Interviewer: The target is the DUF4279 domain-containing protein from Gimesia chilikensis: MAYFVSRADEAPLDPDRVESILSAGQSIVQWELVSTVPDLQGTCEFRSRMDQIAEVRVFTALISFEGDEDAILEFALWFQSQYDLPLVFGHPAAPAEIELTSIQTVEDLQSAMEDEWG

The starting nanobody, numbered sequentially, is: QVQLVESGGGLVQAGGSLRLSCAASGFTSDIFMGHWYRQAPGKEREWVAAINFRGSRTHYADSVKGRFTISRDNAKNTVYLQMNSLKPEDTAVYYCNVLDDDDGDHFSEYWGQGTQVTVSA

Here is the predicted structure of the unmutated complex.
């Protein structure tokens, strides 16, 4: 499933802001820039509170994920708490993105996904 | 083998119009997000417009709202930028950026080579 996080206003993420957040995050492992792939700006792993892993890939317009879905959802909420601008959680095939600013828990995000994506 | 080819740039007088095209080939799906960026000499690249994966929503930088329109033709895998009421400040190299949902599991991001737009006073 190709989940992503992007800005609600669809402007690109600020690369300096993303780097600042991901390089300092306590649950972030091995943040590194990927200079050999012009489309991919950086990667890291996110370790959830339940010790589950999400692989995080940063592109110009969005952040994408692989790995444990609960870890992905936990990352999305944490990243929204750090970024200070409204972000959305989505999937390319989904009919709508989910605004993260109004969502407090992984369970709330899961419920929104069920409600909006069916 | 994915390629983005931009076209439609050129020299135009202030107040004129241009339509930029970004033709994509080699994509594995017709679900993609499109952006236009521009870079004027001596300036940082700036975002101009976006169209979402389904083509149902568009967004614009404040500097171009009401003058520029992003659109796409899924049958041709092409993203467009209609630029009206052009100003000398719009002079830049315009770049297409596409994020493709390759196989439903991950994304690939592509950039075009850029096309020059020059707006004379």
């Amino acid at each position: 499933m190709a989940y992503f996080v992007s800005r609600a206003d669809e402007a690109p993420l600020d690369p300096d802001r993303v780097e600042s957040i991901l390089s300092a995050g306590q649950s972030i492992v091995q943040w590194e820039l990927v200079s050999t792939v012009p489309d991919l700006q950086g990667t890291c792993e996110f370790r959830s509170r339940m010790d589950q892993i999400a692989e995080v890939r940063v592109f110009t317009a969005l952040i994408s994920f692989e790995g444990d879905e609960d870890a992905i959802l936990e990352f999305a909420l944490w990243f929204q708490s750090q970024y200070d601008l409204p972000l959305v959680f989505g999937h390319p095939a989904a009919p709508a993105e989910i605004e993260l600013t109004s969502i407090q828990t992984v369970e709330d995000l899961q419920s929104a996904m069920e409600d909006e994506w069916g | 083998q994915v390629q983005l080819v931009e076209s439609g740039g050129g020299l135009v007088q202030a107040g004129g119009s241009l339509r930029l095209s970004c033709a994509a080939s080699g994509f594995t799906s017709d679900i993609f997000m499109g952006h236009w960026y521009r870079q004027a000499p001596g300036k940082e690249r700036e975002w101009v417009a976006a169209i979402n994966f389904r083509g149902s929503r568009t967004h614009y930088a404040d500097s171009v709202k009401g003058r520029f329109t992003i659109s796409r033709d899924n049958a041709k895998n092409t993203v467009y930028l209609q630029m009206n009421s052009l100003k000398p400040e719009d002079t830049a190299v315009y770049y297409c950026n596409v994020l493709d949902d390759d196989d439903g599991d991950h994304f690939s991001e592509y950039w075009g080579q850029g096309t020059q737009v020059t707006v004379s006073a």

Designer: All structures and binding outcomes here are computed, not measured.

Interviewer: What does M33R+D101V do?

Designer: The binder's Met33, in CDR1, grazes target Ala61, and its Asp101, in CDR3, rests against target Pro92. Predicted binding is improved, making this the baseline. Arg33 hydrogen-bonds to target Ser6 and forms salt bridges with Glu10 and Glu97, while Val101 keeps the proline contact. Binder Phe32 also replaces Phe53 against target Phe4 and Pro92. Both charge pairing and a greasier neighbor for proline may contribute.

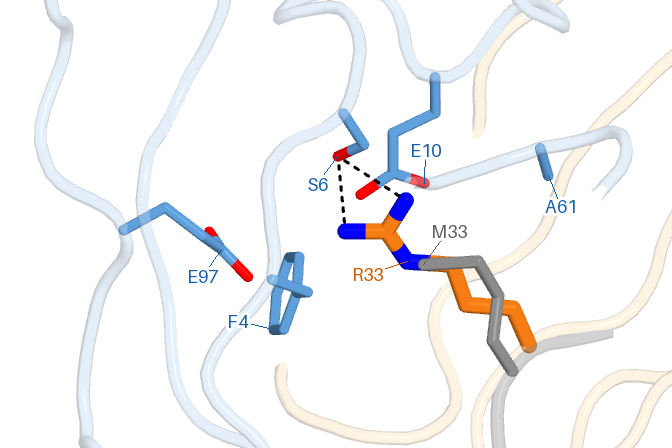
M33R (old side chain gray, new orange) with target Phe4, Ser6, Glu10, Ala61 and Glu97 (blue). Here and below, any dashes link polar atoms that lie close in one sampled model; some don't hold up in repeat predictions, and the text doesn't count them.

Interviewer: And D103N+G104L, in CDR3?

Designer: Asp103 has no steady contact, and Gly104 brushes target Met1, Ala2 and His91. The variant scores below the baseline. Asn103 stays free, Leu104 only grazes Met1, and binder Arg33 and His106 lose packing against target Glu10 and Glu66, respectively. The cost may therefore be indirect.

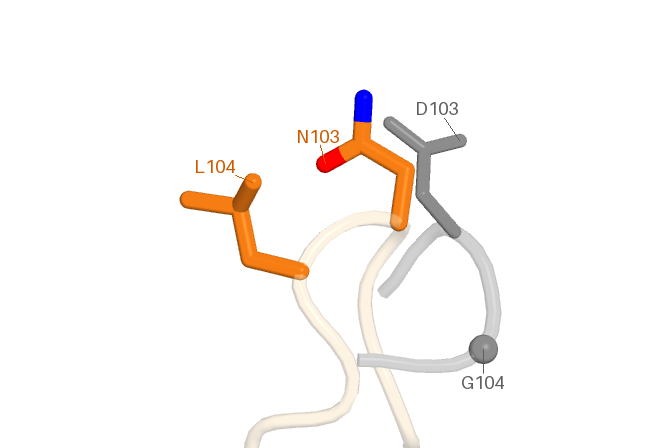
G104L and D103N, with the old binder laid onto the new pose.

Interviewer: What about F32Y+E109D?

Designer: Phe32 sits against target Phe4 and Pro92. Glu109, in CDR3, touches target Phe59 and hydrogen-bonds to Thr60's side chain and backbone. Predicted binding is sharply reduced, and no reliable complex emerges. Aspartate may be too short for those bonds, or tyrosine's hydroxyl may suit the nonpolar patch poorly.

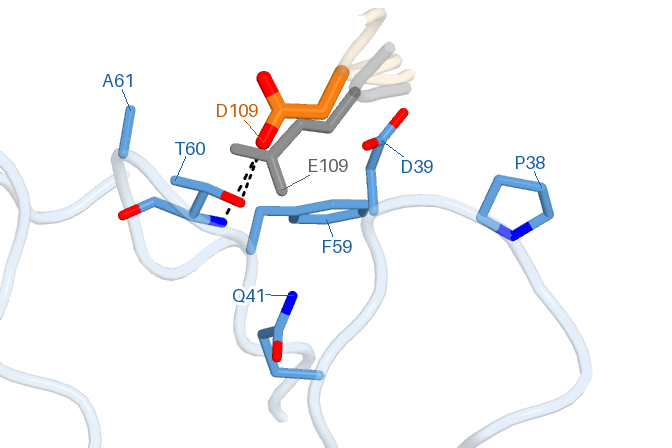
E109D with target Asp39, Phe59 and Thr60.

Interviewer: How does L99I+D105E fare?

Designer: In CDR3, Leu99 contacts target Phe59 and Leu62, while Asp105 skims Met1 and Ala2. The pair is predicted to be helpful and is kept. Ile99 retains only Leu62, Glu105 grazes Ala2, and binder Phe32 now reaches Leu62 too. Isoleucine's different branching may let the hydrophobic cluster settle better.

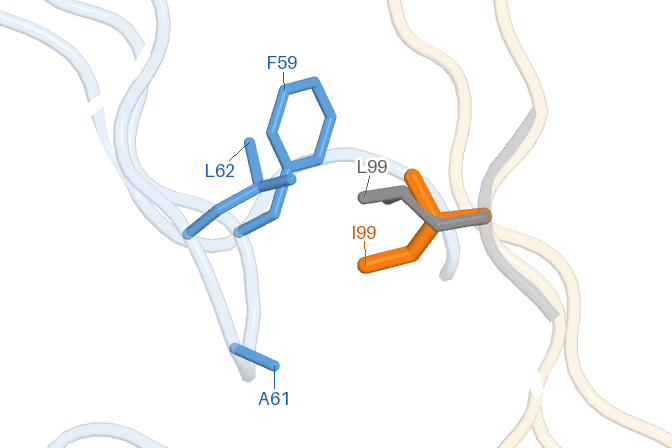
L99I with target Phe59, Ala61 and Leu62.

Interviewer: What happens with R54G+S108L?

Designer: Arg54, in CDR2, hydrogen-bonds to the backbone of target Pro92, and Ser108, in CDR3, brushes Phe59. This is predicted to bind far worse. Neither replacement holds a contact, and binder Arg33 loses its salt bridge to target Glu10. Glycine may both remove an anchor and loosen the loop, though leucine could share the blame.

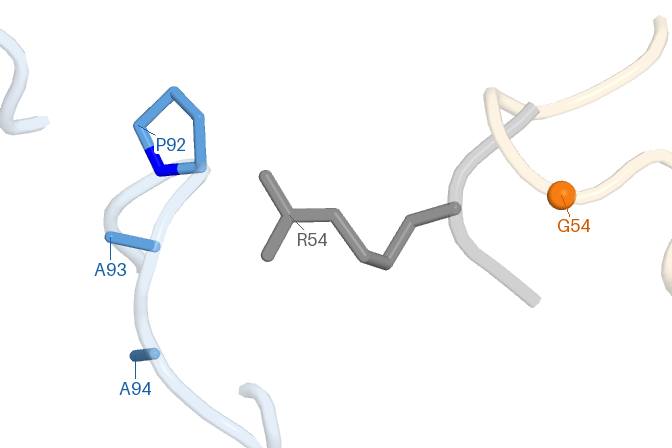
R54G with target Pro92, Ala93 and Ala94.

Interviewer: And N52K+G104I+E109L?

Designer: All three make hydrogen bonds: Asn52, in CDR2, to target Glu10, Gly104 to Ala2's backbone, and Glu109 to Thr60. The round scores far below the baseline, without a trustworthy pose. Leucine's side chain cannot hydrogen-bond to threonine, which is one plausible cause.

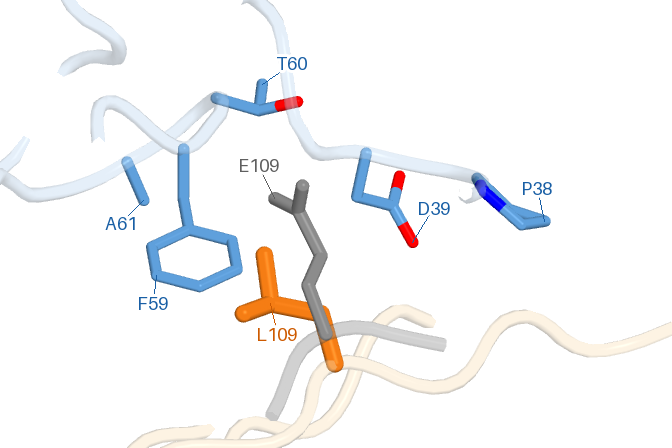
E109L with target Asp39, Phe59 and Thr60.

Interviewer: What comes of D102E+H106I?

Designer: In CDR3, Asp102 has no lasting partner, while His106 hydrogen-bonds to target Glu66. The mutations are predicted to impair binding. Neither new residue engages the target, and binder Phe32 leaves target Phe4, Leu62 and Pro92. That lost packing may matter as much as the missing bond.

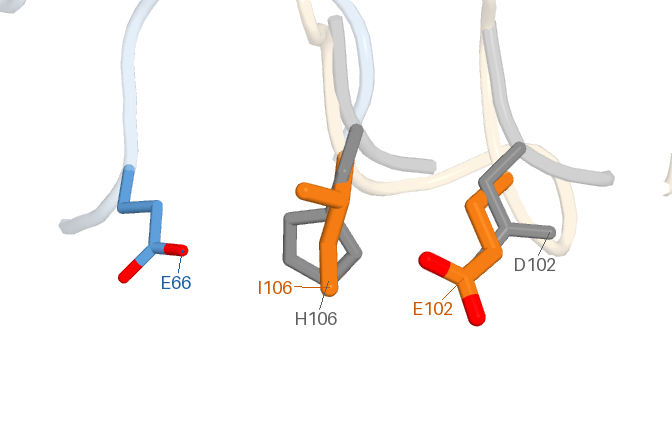
H106I and D102E with target Glu66.

Interviewer: How about R33N+I99R+G104I?

Designer: Arg33 engages target Ser6, Glu10 and Glu97, Ile99 touches Leu62, and Gly104 bonds to Ala2's backbone. Predicted binding is greatly reduced, and the binder cannot be placed with confidence. Likely problems include removing a positive charge from an acidic patch and adding one to a hydrophobic patch.

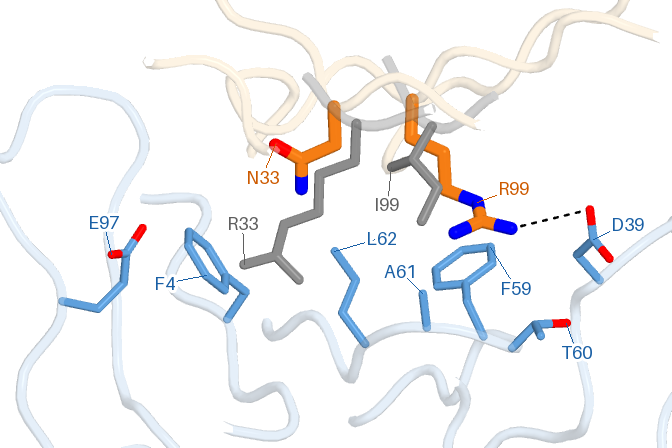
R33N and I99R with target Phe4, Phe59, Leu62 and Glu97.

Interviewer: What does G34A+D100S do?

Designer: Neither Gly34, in CDR1, nor Asp100, in CDR3, steadily touches the target. The variant is predicted to bind better and becomes the baseline. The new residues make no steady contact either. Binder Arg54 gains a bond to target Ala94's backbone, but Arg33 loses its bridge to target Glu97. The contacts don't explain the gain.

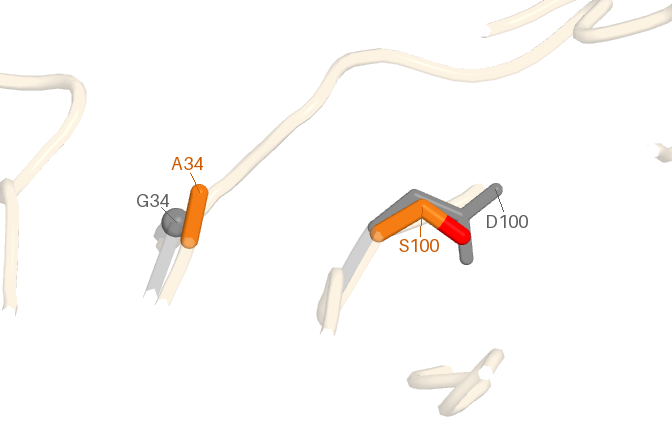
G34A and D100S on the binder.

Interviewer: And F32L+R54N+Y110V?

Designer: Phe32 lies against target Phe4, Leu62 and Pro92, Arg54 bonds to the target backbone at Ala94 and Pro95, and Tyr110, in CDR3, has no regular partner. The set is predicted to be very harmful. Leu32 keeps only Phe4, and neither Asn54 nor Val110 engages. The smaller side chains at 32 and 54 probably lack the reach.

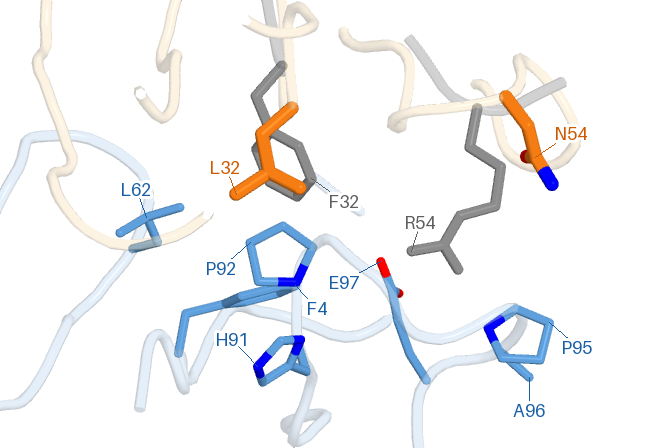
F32L and R54N with target Phe4, Leu62, Pro92 and Pro95.

Interviewer: What about R33E+F107I?

Designer: Arg33 contacts target Ser6 and Glu10. Phe107, in CDR3, nestles among target Ala2, Phe4, Phe59, Leu62, Ser64 and Pro92. This scores far below the baseline and yields no dependable pose. Glutamate probably repels the target's acids, and isoleucine may underfill the ring's pocket.

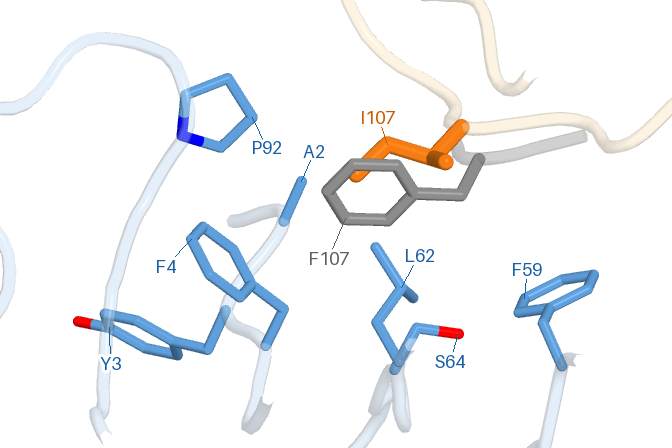
F107I laid onto the earlier pose, with target Phe4, Phe59, Leu62 and Pro92.

Interviewer: How does F32L+H106Y turn out?

Designer: Phe32 spans target Phe4, Leu62 and Pro92, while His106 lightly touches target Ala2, Arg57 and Glu66. Predicted binding is reduced. Leu32 misses Leu62, and Tyr106 only skims Glu66. Leucine again seems to cover the patch less well, although neither round isolates it.

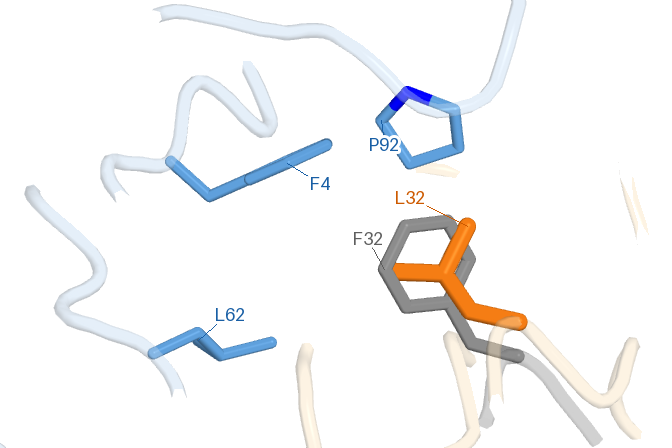
F32L with target Phe4, Leu62 and Pro92.

Interviewer: And N52L+F107A?

Designer: Asn52 hydrogen-bonds to target Glu10, and Phe107 fills the hydrophobic pocket. The pair is predicted to impair binding severely. Leu52 touches Glu10 without the bond, and Ala107 merely grazes target Ser64. An emptied pocket and a carboxylate deprived of a partner could both be costly.

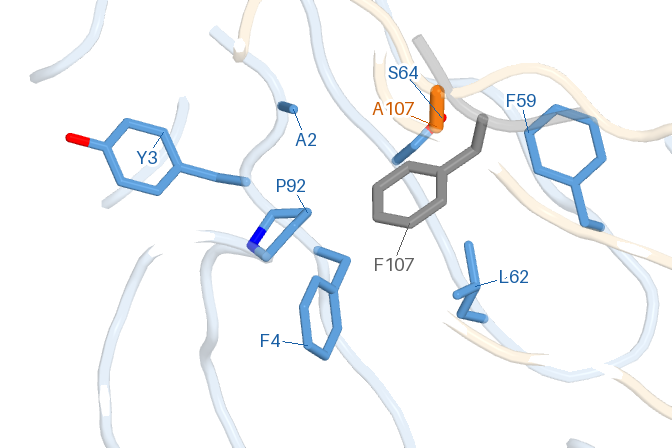
F107A with target Phe4, Phe59, Leu62, Ser64 and Pro92.

Interviewer: What follows from R57Q+F107P+S108V?

Designer: The binder's Arg57, in CDR2, forms salt bridges with target Glu10 and Glu97. Phe107 occupies its pocket, and Ser108 brushes target Phe59. The variant is predicted to bind much worse. Gln57 loses both bridges, and Pro107 misses target Phe59 and Pro92. Val108 now leans on Phe59, apparently too little to replace the charge and the ring.

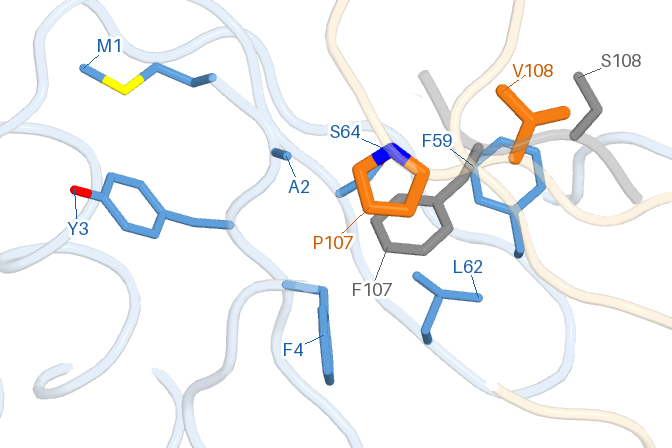
F107P and S108V with target Ala2, Phe4, Phe59, Leu62 and Ser64.

Interviewer: How about G55D+G104L+H106T?

Designer: Gly55, in CDR2, has no steady contact. Gly104 skims target Ala2 and His91, and His106 skims target Ala2, Arg57 and Glu66. This scores above the baseline and is carried forward. The new residues make little or no contact, but binder Arg33 regains its bridge to target Glu97, His35 bonds to target Glu10's backbone, and Glu105 bonds to target His91. The benefit looks indirect. G104L also appears in an earlier losing pair, so its context probably matters.

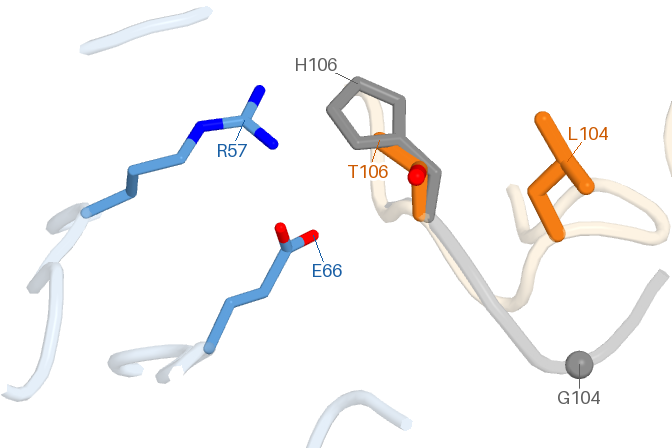
H106T and G104L with target Arg57 and Glu66.

Interviewer: And D30S+N52R?

Designer: Asp30, in CDR1, has no stable partner, and Asn52 hydrogen-bonds to target Glu10. The mutations are predicted to be harmful. Ser30 stays free, and Arg52 forms salt bridges with target Glu10 and Glu97. However, binder Arg57 loses its Glu97 bridge and His35 its Glu10 bond. Another arginine may simply compete for acids that are already paired.

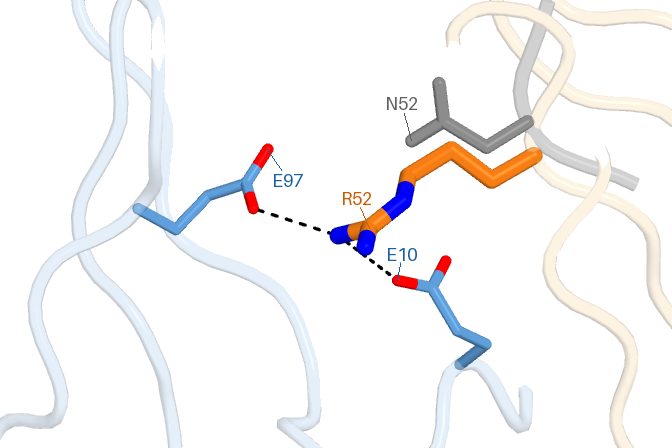
N52R with target Glu10 and Glu97.

Interviewer: Which design comes out best?

Designer: The one carrying M33R+G34A+G55D+L99I+D100S+D101V+G104L+D105E+H106T. It is predicted to bind far better than the start, with a confidently modelled interface.

Its sequence is: QVQLVESGGGLVQAGGSLRLSCAASGFTSDIFRAHWYRQAPGKEREWVAAINFRDSRTHYADSVKGRFTISRDNAKNTVYLQMNSLKPEDTAVYYCNVISVDDLETFSEYWGQGTQVTVSA

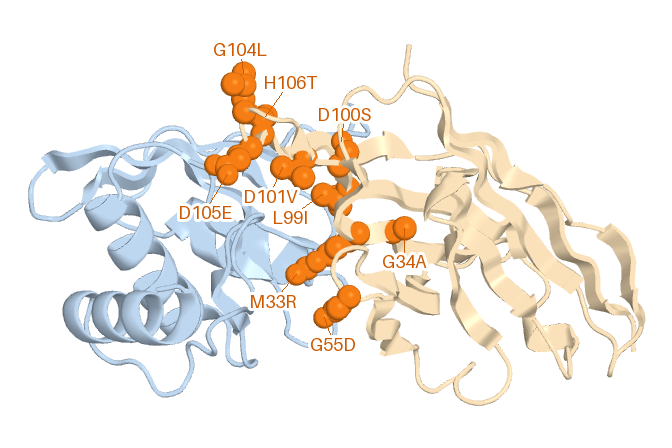
The final complex, target pale blue and binder pale orange, with side chains that differ from the start as orange spheres.

Interviewer: What does this target want from a binder?

Designer: The mutations come in groups, so individual roles are inferred. For the target's hydrophobic patch of Phe4, Phe59, Leu62 and Pro92, the predictions favor phenylalanines at binder positions 32 and 107, supported by Ile99 and Val101. For its acidic Glu10 and Glu97, they favor arginines at binder positions 33, 54 and 57, with a small, neutral hydrogen-bonding side chain, asparagine, at 52. They also favor keeping binder Glu109 bonded to target Thr60. Framework Tyr37 and Trp47 cover target Pro12, though neither is varied.

The predictions disfavor designs that shrink either phenylalanine, remove those arginines, crowd another positive charge into position 52, or make position 109 shorter or nonpolar. Loop positions with little direct contact offer more room for change, but in these models they can shift the main contacts for better or worse.